# Fitting a nanobody to a Leviviricetes coat protein

This site on a Leviviricetes coat protein posed a mixed chemical problem. Aliphatic and aromatic side chains lay close to acidic and basic ones, so a binder had to cover nonpolar surface without stripping water from charges it could not pair.

Target sequence: MAIGDPITFAYDGANITLNRTGWGSYSSVYEGVATGLALKLSFKHTIPAIGADGESHLVRLDVDHFDTTTLAFLRRTSAWISTRTDGLPQDNENSEDAMEALVDFLTDGNITKVVGRQS

Starting nanobody sequence: QVQLQESGGGLVQAGGSLRLSCAASRSLSDDVIYNWYRQPPGMQRELVATIAGSLFTRYADSVKGRFTISRDRARNTVYLQMNSLKPEDTGVYYCNAIEPDEDGRSYSEYWGQGTQVTVSS

Backbone model:
Amino acid sequence: MAIGDPITFAYDGANITLNRTGWGSYSSVYEGVATGLALKLSFKHTIPAIGADGESHLVRLDVDHFDTTTLAFLRRTSAWISTRTDGLPQDNENSEDAMEALVDFLTDGNITKVVGRQS
Amino acid sequence: QVQLQESGGGLVQAGGSLRLSCAASRSLSDDVIYNWYRQPPGMQRELVATIAGSLFTRYADSVKGRFTISRDRARNTVYLQMNSLKPEDTGVYYCNAIEPDEDGRSYSEYWGQGTQVTVSS
Repeated sequence: MAIGDPITFAYDGANITLNRTGWGSYSSVYEGVATGLALKLSFKHTIPAIGADGESHLVRLDVDHFDTTTLAFLRRTSAWISTRTDGLPQDNENSEDAMEALVDFLTDGNITKVVGRQS
Repeated sequence: QVQLQESGGGLVQAGGSLRLSCAASRSLSDDVIYNWYRQPPGMQRELVATIAGSLFTRYADSVKGRFTISRDRARNTVYLQMNSLKPEDTGVYYCNAIEPDEDGRSYSEYWGQGTQVTVSS
């Protein structure tokens, strides 16, 4: 099942339209804009040869912040989640289970603790 | 190391047009942020236009509607189309690129040597 184009992406309480601006056999890039912000959502996959291990999947958000008065670039904030399976057999269900578990753990409260330097 | 080379500057009469080019010596990342700055005679350098990714462009109020920044990824080149030029647009125009690293902890910044734009009345 393919990721749509465009997609609606919630960021900081607002919906931002992300448009696909790049793609390859195992990758795609979606971009959107808001006041002083340039957003990029990237998908990247490593698909091993038949009989090999190391299948991986990445979803990454990059947010570039710009001063709205001077226009200057200020900073980039990035976050990502990925899966990788080493060993055989390669099984999408295991990748799904691991990612779901991590996403379920990352409630609003736990996200606040992580970025608050708690472990 | 990245070299940025500007071209397209020169003398033009008010109301005319110029197109500045800035060629990078290698392919920069898709994340690169390109800027055009200008330094009018006797004044401080000011940011004129910025482009980030495929969709984000911003312009100084003094050039909105007259200037357009664009990027040609295949040619590793960023452009500044300058229309309806005024004597106030006179100055040295500098290309600037900010290339963030993959993890966002640092970036490399590159500057061109500048190209003179003179708009006569």

All structures and binding changes described here were predicted by a computational model, and none was observed experimentally. Residues are numbered sequentially along each chain, without an antibody numbering scheme. Every change was made in the binder, and each variant was built from and compared with the working design, the best one up to that point.

1. The change p.Phe56Tyr added a hydroxyl to a CDR2 ring that rested on target Val33, Leu37, Ala38 and Phe66. Predicted binding was stronger, and this variant became the working design. Tyr56 touched the same residues, so the contacts did not explain the gain. Possibly the hydroxyl gave an exposed ring edge a better partner for water while preserving the nonpolar packing.

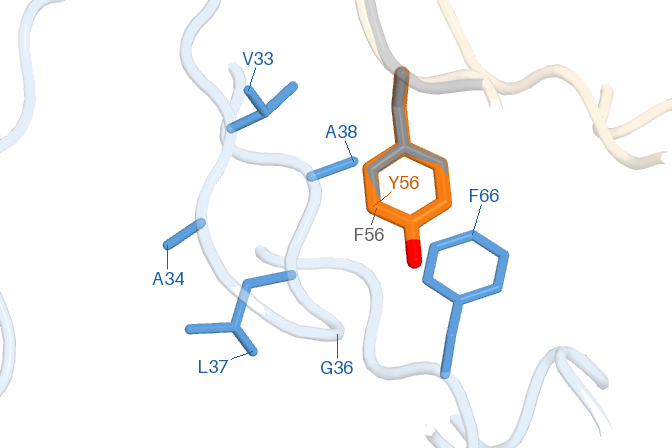
The change p.Phe56Tyr, with the old side chain in gray, the new one in orange, and target residues including Val33, Leu37 and Phe66 in blue. Only one of the repeated predictions is pictured each time, with dashes for its possible hydrogen bonds; the text goes by what most predictions agree on, which may be fewer bonds.

2. In CDR1, p.Ile33Leu moved the branch point of a side chain lying against target Phe66 and Phe73. The variant was predicted to bind more weakly and was set aside. Leucine still reached both rings and is similarly hydrophobic, which suggested that the β-branched shape of isoleucine fitted them better.

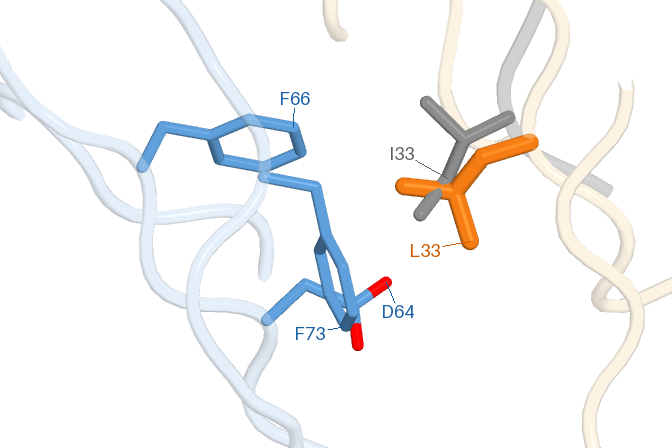
The change p.Ile33Leu beside target Asp64, Phe66 and Phe73.

3. With p.Tyr56Glu, an acid replaced the CDR2 ring covering target Val33, Leu37, Ala38 and Phe66. The change was predicted to be severely damaging, and Tyr56 stayed. No reliable bound structure emerged. A likely reason was that glutamate gave up the broad aromatic face and brought a charge to a nonpolar patch.

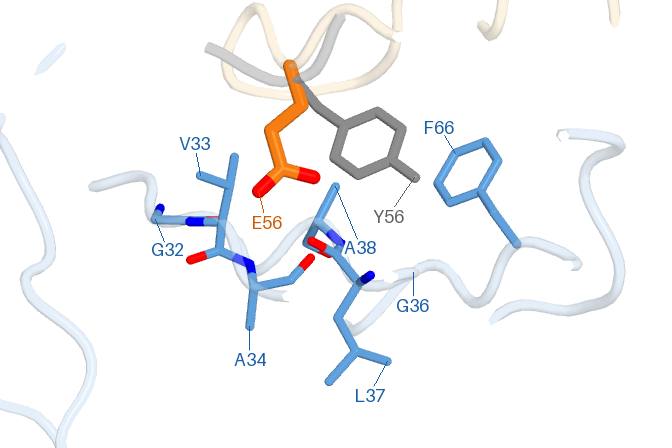
The change p.Tyr56Glu, laid onto the earlier design's pose, near target Val33, Leu37, Ala38 and Phe66.

4. The variant p.Asp31Asn + p.Ile33Ser + p.Thr50Ser + p.Arg58Lys altered two loops. In CDR1, Asp31 had formed salt bridges with target Lys40 and Arg76, and Ile33 had met target Phe66 and Phe73. In CDR2, Thr50 had grazed target Phe66 and Leu71, and Arg58 had leaned on that leucine. Predicted binding was much weaker, and the set was dropped. The complex could not be modelled with confidence. Lost charge pairing and lost hydrophobic bulk were both plausible causes.

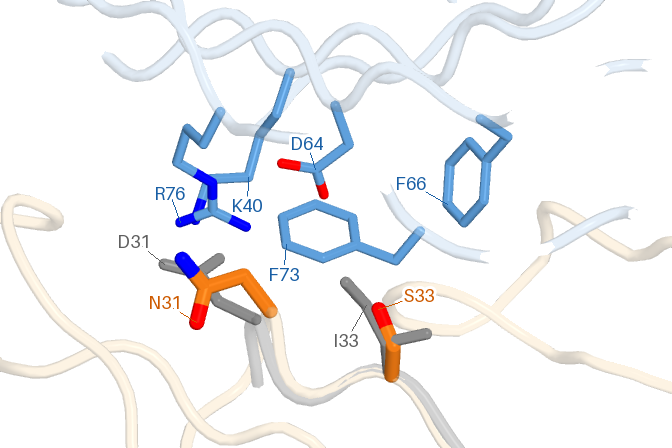
The changes p.Asp31Asn + p.Ile33Ser, laid onto the earlier design's pose, near target Lys40, Phe66, Phe73 and Arg76.

5. In p.Asp31Asn + p.Ala52Val + p.Ser54Leu + p.Leu55Tyr, the partner of target Lys40 and Arg76 was neutralized while three CDR2 residues grew. Ala52 had touched target Phe66, and Ser54 and Leu55 had both met target Thr21 and Glu31. This variant was predicted to bind far more weakly and was discarded. It yielded no trustworthy pose, so lost salt bridges could not be distinguished from crowding in CDR2.

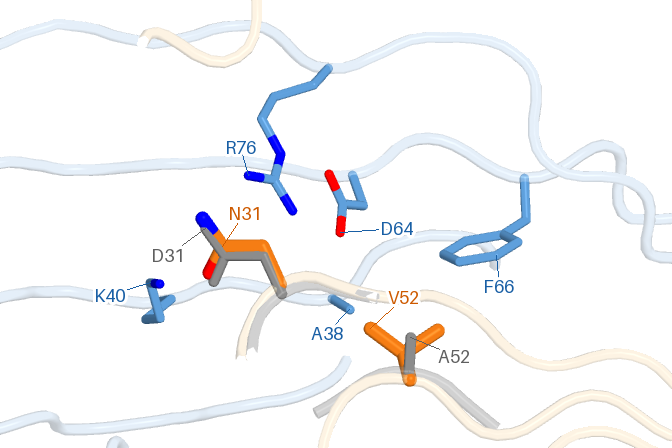
The changes p.Asp31Asn + p.Ala52Val, laid onto the earlier design's pose, near target Lys40, Phe66 and Arg76.

6. The set p.Ile33Thr + p.Gly53Asn + p.Leu55Ile + p.Pro100Val spanned all three CDRs. Ile33 had contacted target Phe66 and Phe73, Gly53 had skimmed target Glu31, Leu55 had covered target Thr21 and Glu31, and Pro100 had met target Arg76. Predicted binding was weaker, and the working design stood. Asn53 now touched target Glu31, Ile55 lay along target Glu31 to Val33, Val100 reached target Phe73 and Arg76, and binder Thr50 settled on target Phe66. Thr33, however, scarcely reached either phenylalanine, a loss that may have helped outweigh these additions.

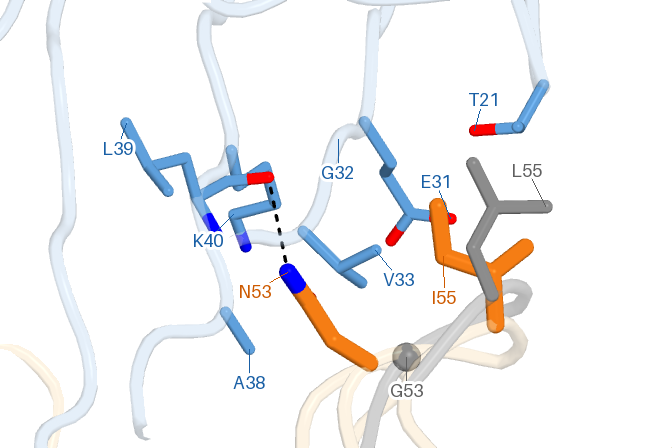
The changes p.Leu55Ile + p.Gly53Asn near target Thr21, Glu31, Gly32 and Val33.

7. The change p.Gly53Ser gave a side chain to a CDR2 glycine in marginal contact with target Glu31. It was predicted to be damaging and was not kept. Ser53 gained no real contact, while binder Ser54 and Leu55 left target Thr21 and Ser54 lost its side-chain hydrogen bond to target Glu31. Glycine may have allowed a loop shape that serine adopted less easily.

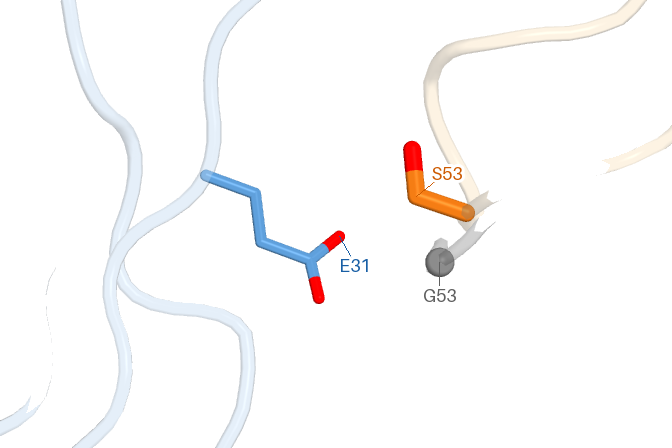
The change p.Gly53Ser beside target Glu31.

8. In CDR3, p.Asp103Glu lengthened an acidic residue that only brushed target Arg60. Predicted binding was essentially unchanged, and Asp103 was retained. Glutamate made equally slight contact, so its extra reach apparently produced no useful ion pair.

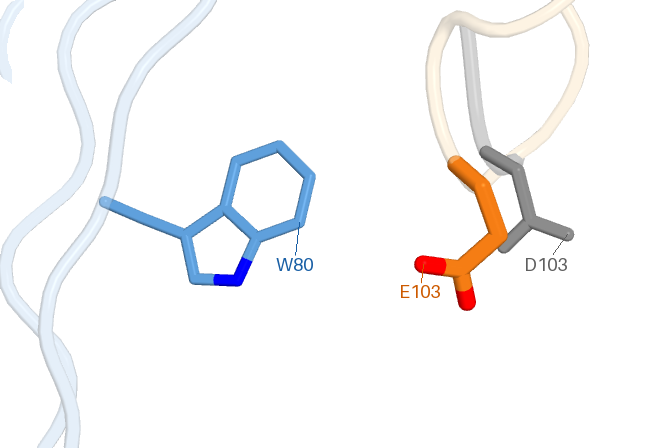
The change p.Asp103Glu near target Trp80.

9. The change p.Tyr107Gln removed a CDR3 ring that lay against target Phe73 and Arg76 and hydrogen-bonded to the backbone of that arginine. It was predicted to be tolerated, but was not adopted. Gln107 hardly reached target Phe73, while binder Glu102 gained a backbone hydrogen bond to target Arg60. That bond may have compensated, or tyrosine's net contribution may have been small.

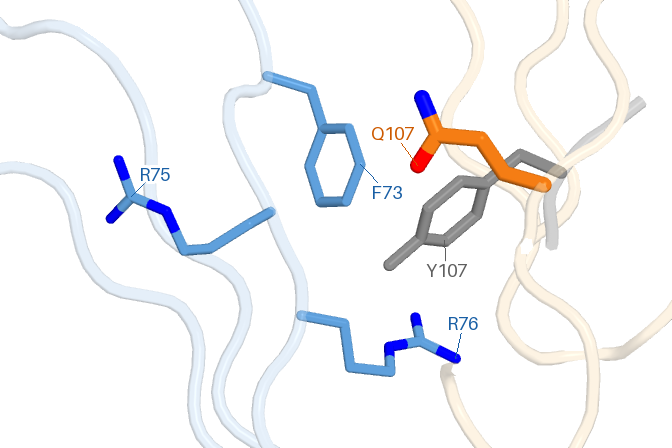
The change p.Tyr107Gln beside target Phe73, Arg75 and Arg76.

10. With p.Ser54Ala, the hydroxyl was removed from a CDR2 residue that touched target Thr21 and hydrogen-bonded to target Glu31 through both side chain and backbone. The variant was predicted to bind about as tightly, and Ser54 remained. Alanine preserved the packing and the backbone bond. The side-chain bond therefore seemed worth little, as is common when water can serve the same groups.

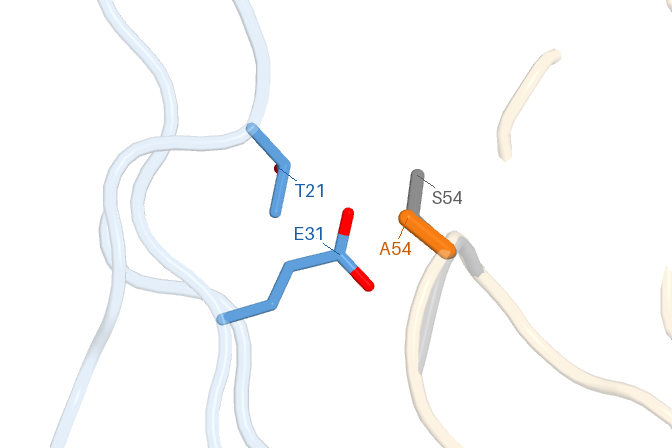
The change p.Ser54Ala beside target Thr21 and Glu31.

11. The change p.Gly53Lys placed a long, cationic side chain where the CDR2 glycine had just skimmed target Glu31. Predicted binding was weaker, so glycine stayed. Lys53 formed a salt bridge with target Asp64, but also pressed against target Lys40 and approached target Arg76. Repulsion may have offset the new pair, and the similar result with serine pointed to a cost of losing glycine itself.

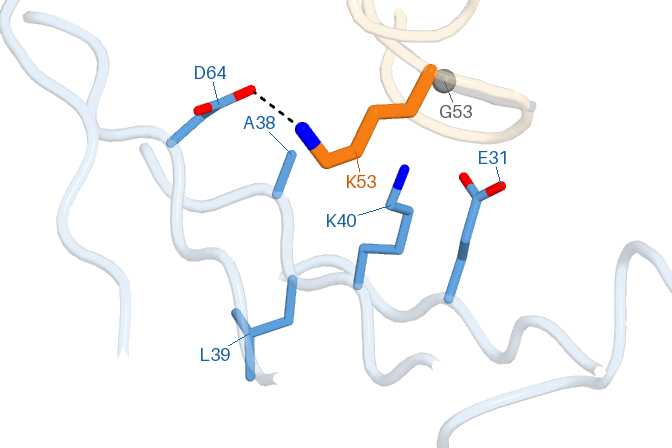
The change p.Gly53Lys near target Glu31, Lys40 and Asp64.

12. In p.Tyr107Phe, the CDR3 ring on target Phe73 and Arg76 was stripped of the hydroxyl that bonded to the arginine's backbone. This was predicted to be advantageous and entered the working design. Phe107 kept both packing partners, although binder Arg58 slipped off target Leu71. Perhaps desolvating the hydroxyl had cost more than its bond repaid, cancelling the benefit of the ring. That would also explain why glutamine had matched tyrosine.

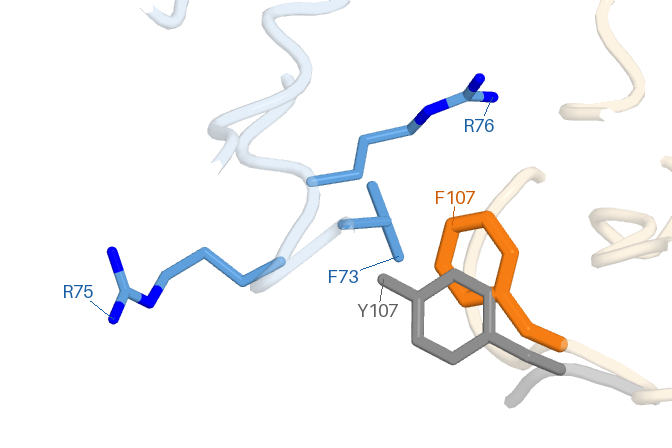
The change p.Tyr107Phe beside target Phe73, Arg75 and Arg76.

13. The variant p.Ser29Phe + p.Val32Thr + p.Arg58Ala + p.Ile98Leu included two CDR1 positions without lasting target contact. Arg58 in CDR2 was by then hydrogen-bonded to the backbone of target Ala34, and Ile98 in CDR3 touched target Phe73. The variant was predicted to bind more tightly, and all four changes were carried forward. Phe29 and Thr32 still made no steady contact, Ala58 only grazed target Leu71, and Leu98 stayed on target Phe73. These contacts did not explain the gain, and no single change could be credited.

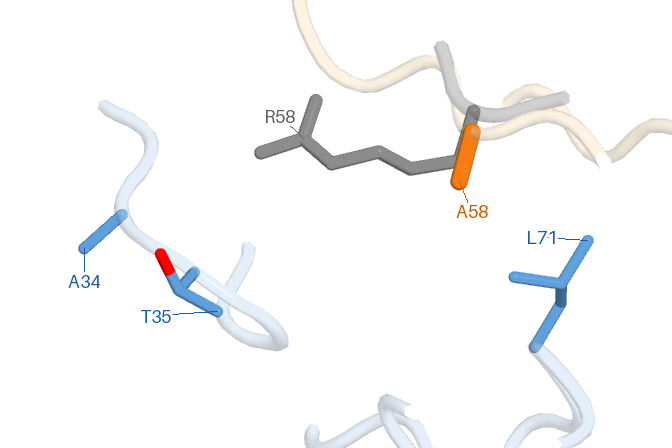
The change p.Arg58Ala near target Ala34, Thr35 and Leu71.

14. The set p.Ala52Tyr + p.Leu55Thr + p.Tyr56Leu + p.Leu98Ile redistributed bulk in CDR2 and restored isoleucine in CDR3. Ala52 had touched target Phe66, Leu55 target Thr21 and Glu31, and Leu98 target Phe73, while Tyr56 had covered target Val33, Gly36, Leu37, Ala38 and Phe66. Predicted binding was far weaker, and none was kept. No dependable pose was obtained. Crowding at binder position 52 and loss of the ring at 56 were reasonable suspects.

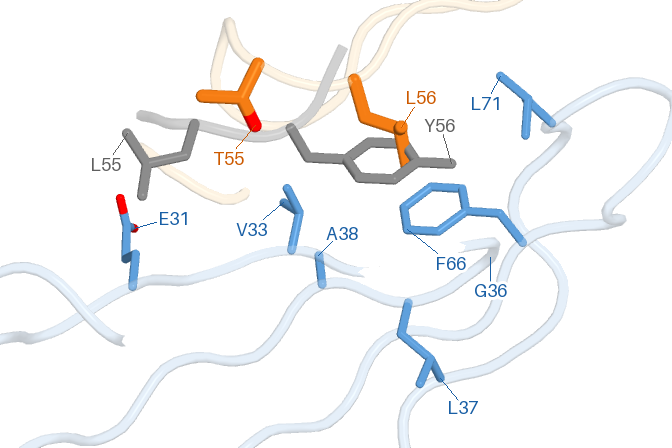
The changes p.Tyr56Leu + p.Leu55Thr, laid onto the earlier design's pose, near target Glu31, Val33, Leu37 and Phe66.

15. In p.Leu55Tyr + p.Tyr56Phe + p.Gly104Ile + p.Phe107Tyr, two enlargements accompanied two reversions. Leu55 had lain on target Thr21 and Glu31, and Tyr56 on the patch around target Val33. In CDR3, Gly104 had made a backbone hydrogen bond to target Arg76, and Phe107 had met target Phe73 and Arg76. The combination was predicted to be strongly damaging and was rejected. Tyr55 added target Asn19, Phe56 kept its partners, and Tyr107 retained only target Phe73. Binder Ile104 and Asp31 leaned on target Arg76, but the backbone bonds from binder position 104 to that arginine and from binder Asp103 to target Arg60 were gone. Undoing two favorable changes probably added to the cost of disturbing CDR3.

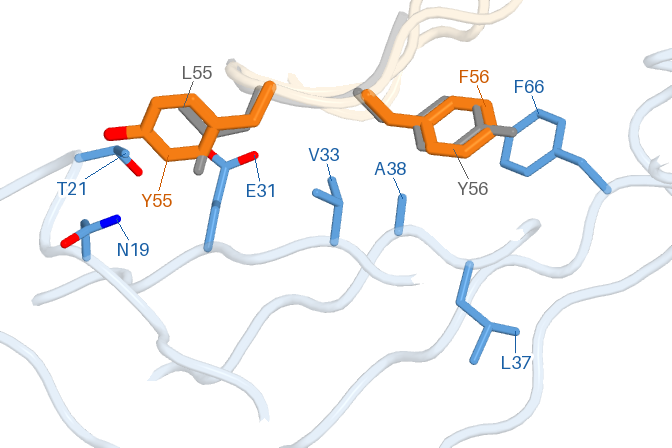
The changes p.Tyr56Phe + p.Leu55Tyr near target Asn19, Thr21, Glu31, Val33 and Phe66.

16. The change p.Ala52Val enlarged a small CDR2 side chain that sat against target Phe66. Predicted binding stayed about level, and Ala52 was kept. Valine met the same ring, and binder Asp31 gained packing and a backbone hydrogen bond with target Arg76. There seemed to be room for modest growth, which made valine alone an unlikely explanation for variant 5.

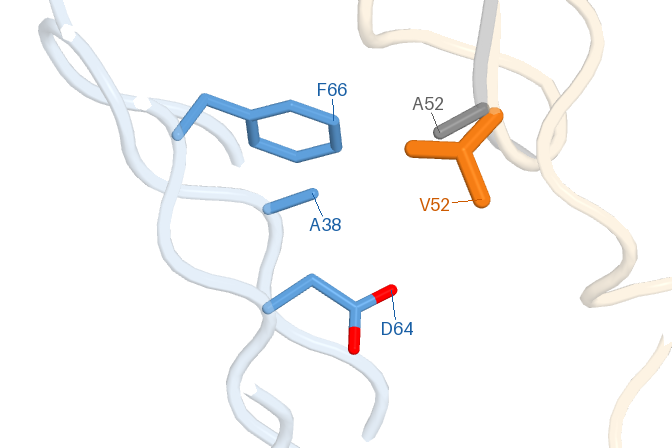
The change p.Ala52Val beside target Ala38, Asp64 and Phe66.

17. With p.Arg105Phe, an aromatic ring replaced a CDR3 arginine that scarcely reached target Trp80. The change was predicted to be tolerated without benefit, leaving the working design as it was. Phe105 did settle against the tryptophan, but that contact may have been too exposed to add much.

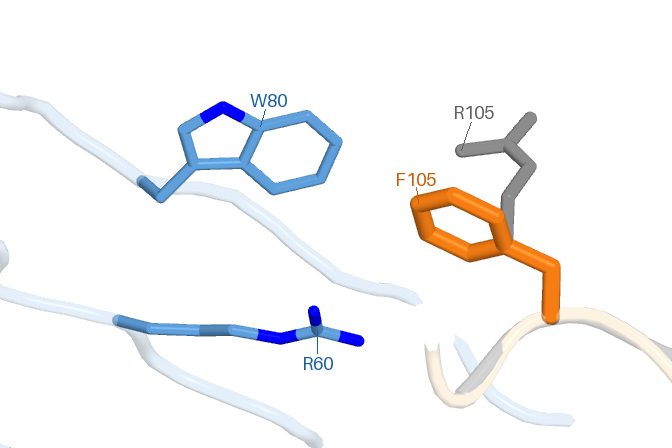
The change p.Arg105Phe near target Arg60 and Trp80.

18. The variant p.Leu98Phe + p.Pro100Arg + p.Asp103Glu + p.Phe107Tyr was confined to CDR3. Leu98 and Phe107 had shared target Phe73, Phe107 and more faintly Pro100 had touched target Arg76, and the Asp103 backbone had bonded to target Arg60. It was predicted to bind more weakly and was not adopted. Glu103 kept the backbone bond, and Arg100 paired with target Asp64 while lying against the like-charged target Arg76. Neither Phe98 nor Tyr107 held a steady contact, so lost packing and repulsion probably outweighed the salt bridge.

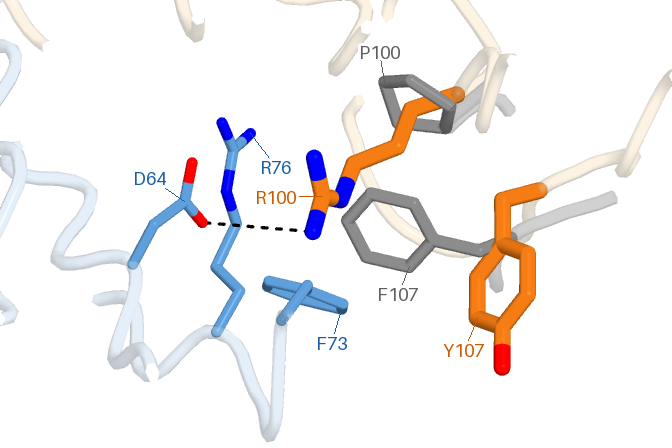
The changes p.Pro100Arg + p.Phe107Tyr near target Asp64, Phe73 and Arg76.

The best design overall was variant 13, which carried p.Ser29Phe + p.Val32Thr + p.Phe56Tyr + p.Arg58Ala + p.Ile98Leu + p.Tyr107Phe. It was predicted to bind far more tightly than the starting nanobody, and its interface was modelled with confidence.

Final nanobody sequence: QVQLQESGGGLVQAGGSLRLSCAASRSLFDDTIYNWYRQPPGMQRELVATIAGSLYTAYADSVKGRFTISRDRARNTVYLQMNSLKPEDTGVYYCNALEPDEDGRSFSEYWGQGTQVTVSS

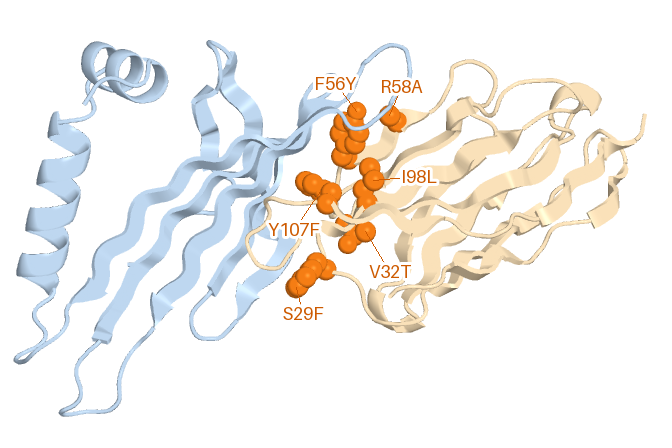
The whole final complex, with the target in pale blue, the binder in pale orange, and side chains that differ from the start as orange spheres.

The predictions favored a binder that covered the nonpolar surface around target Val33, Leu37, Phe66 and Phe73 with well-fitted side chains. Single changes supported tyrosine at binder position 56, isoleucine at 33 and phenylalanine at 107. Binder Leu98, a small residue at 52 and framework Leu47, which lay on target Leu71 and Ala72, completed that cover.

On the polar side, the favored design paired binder Asp31 with target Lys40 and Arg76, although that aspartate was never changed alone. It kept Gly53, with Ser54 and Leu55 against target Thr21 and Glu31, and used the backbone of Asp103 and Gly104 to bond with target Arg60 and Arg76. Binder positions 54, 103 and 105 accepted the single changes tried without gaining from them.

The predictions disfavored an acid at binder position 56, a side chain at 53, and combinations that loosened the packing on target Phe66 and Phe73. They also gave no support to reaching for target Asp64 with a cation, which in both cases ended up close to target Arg76.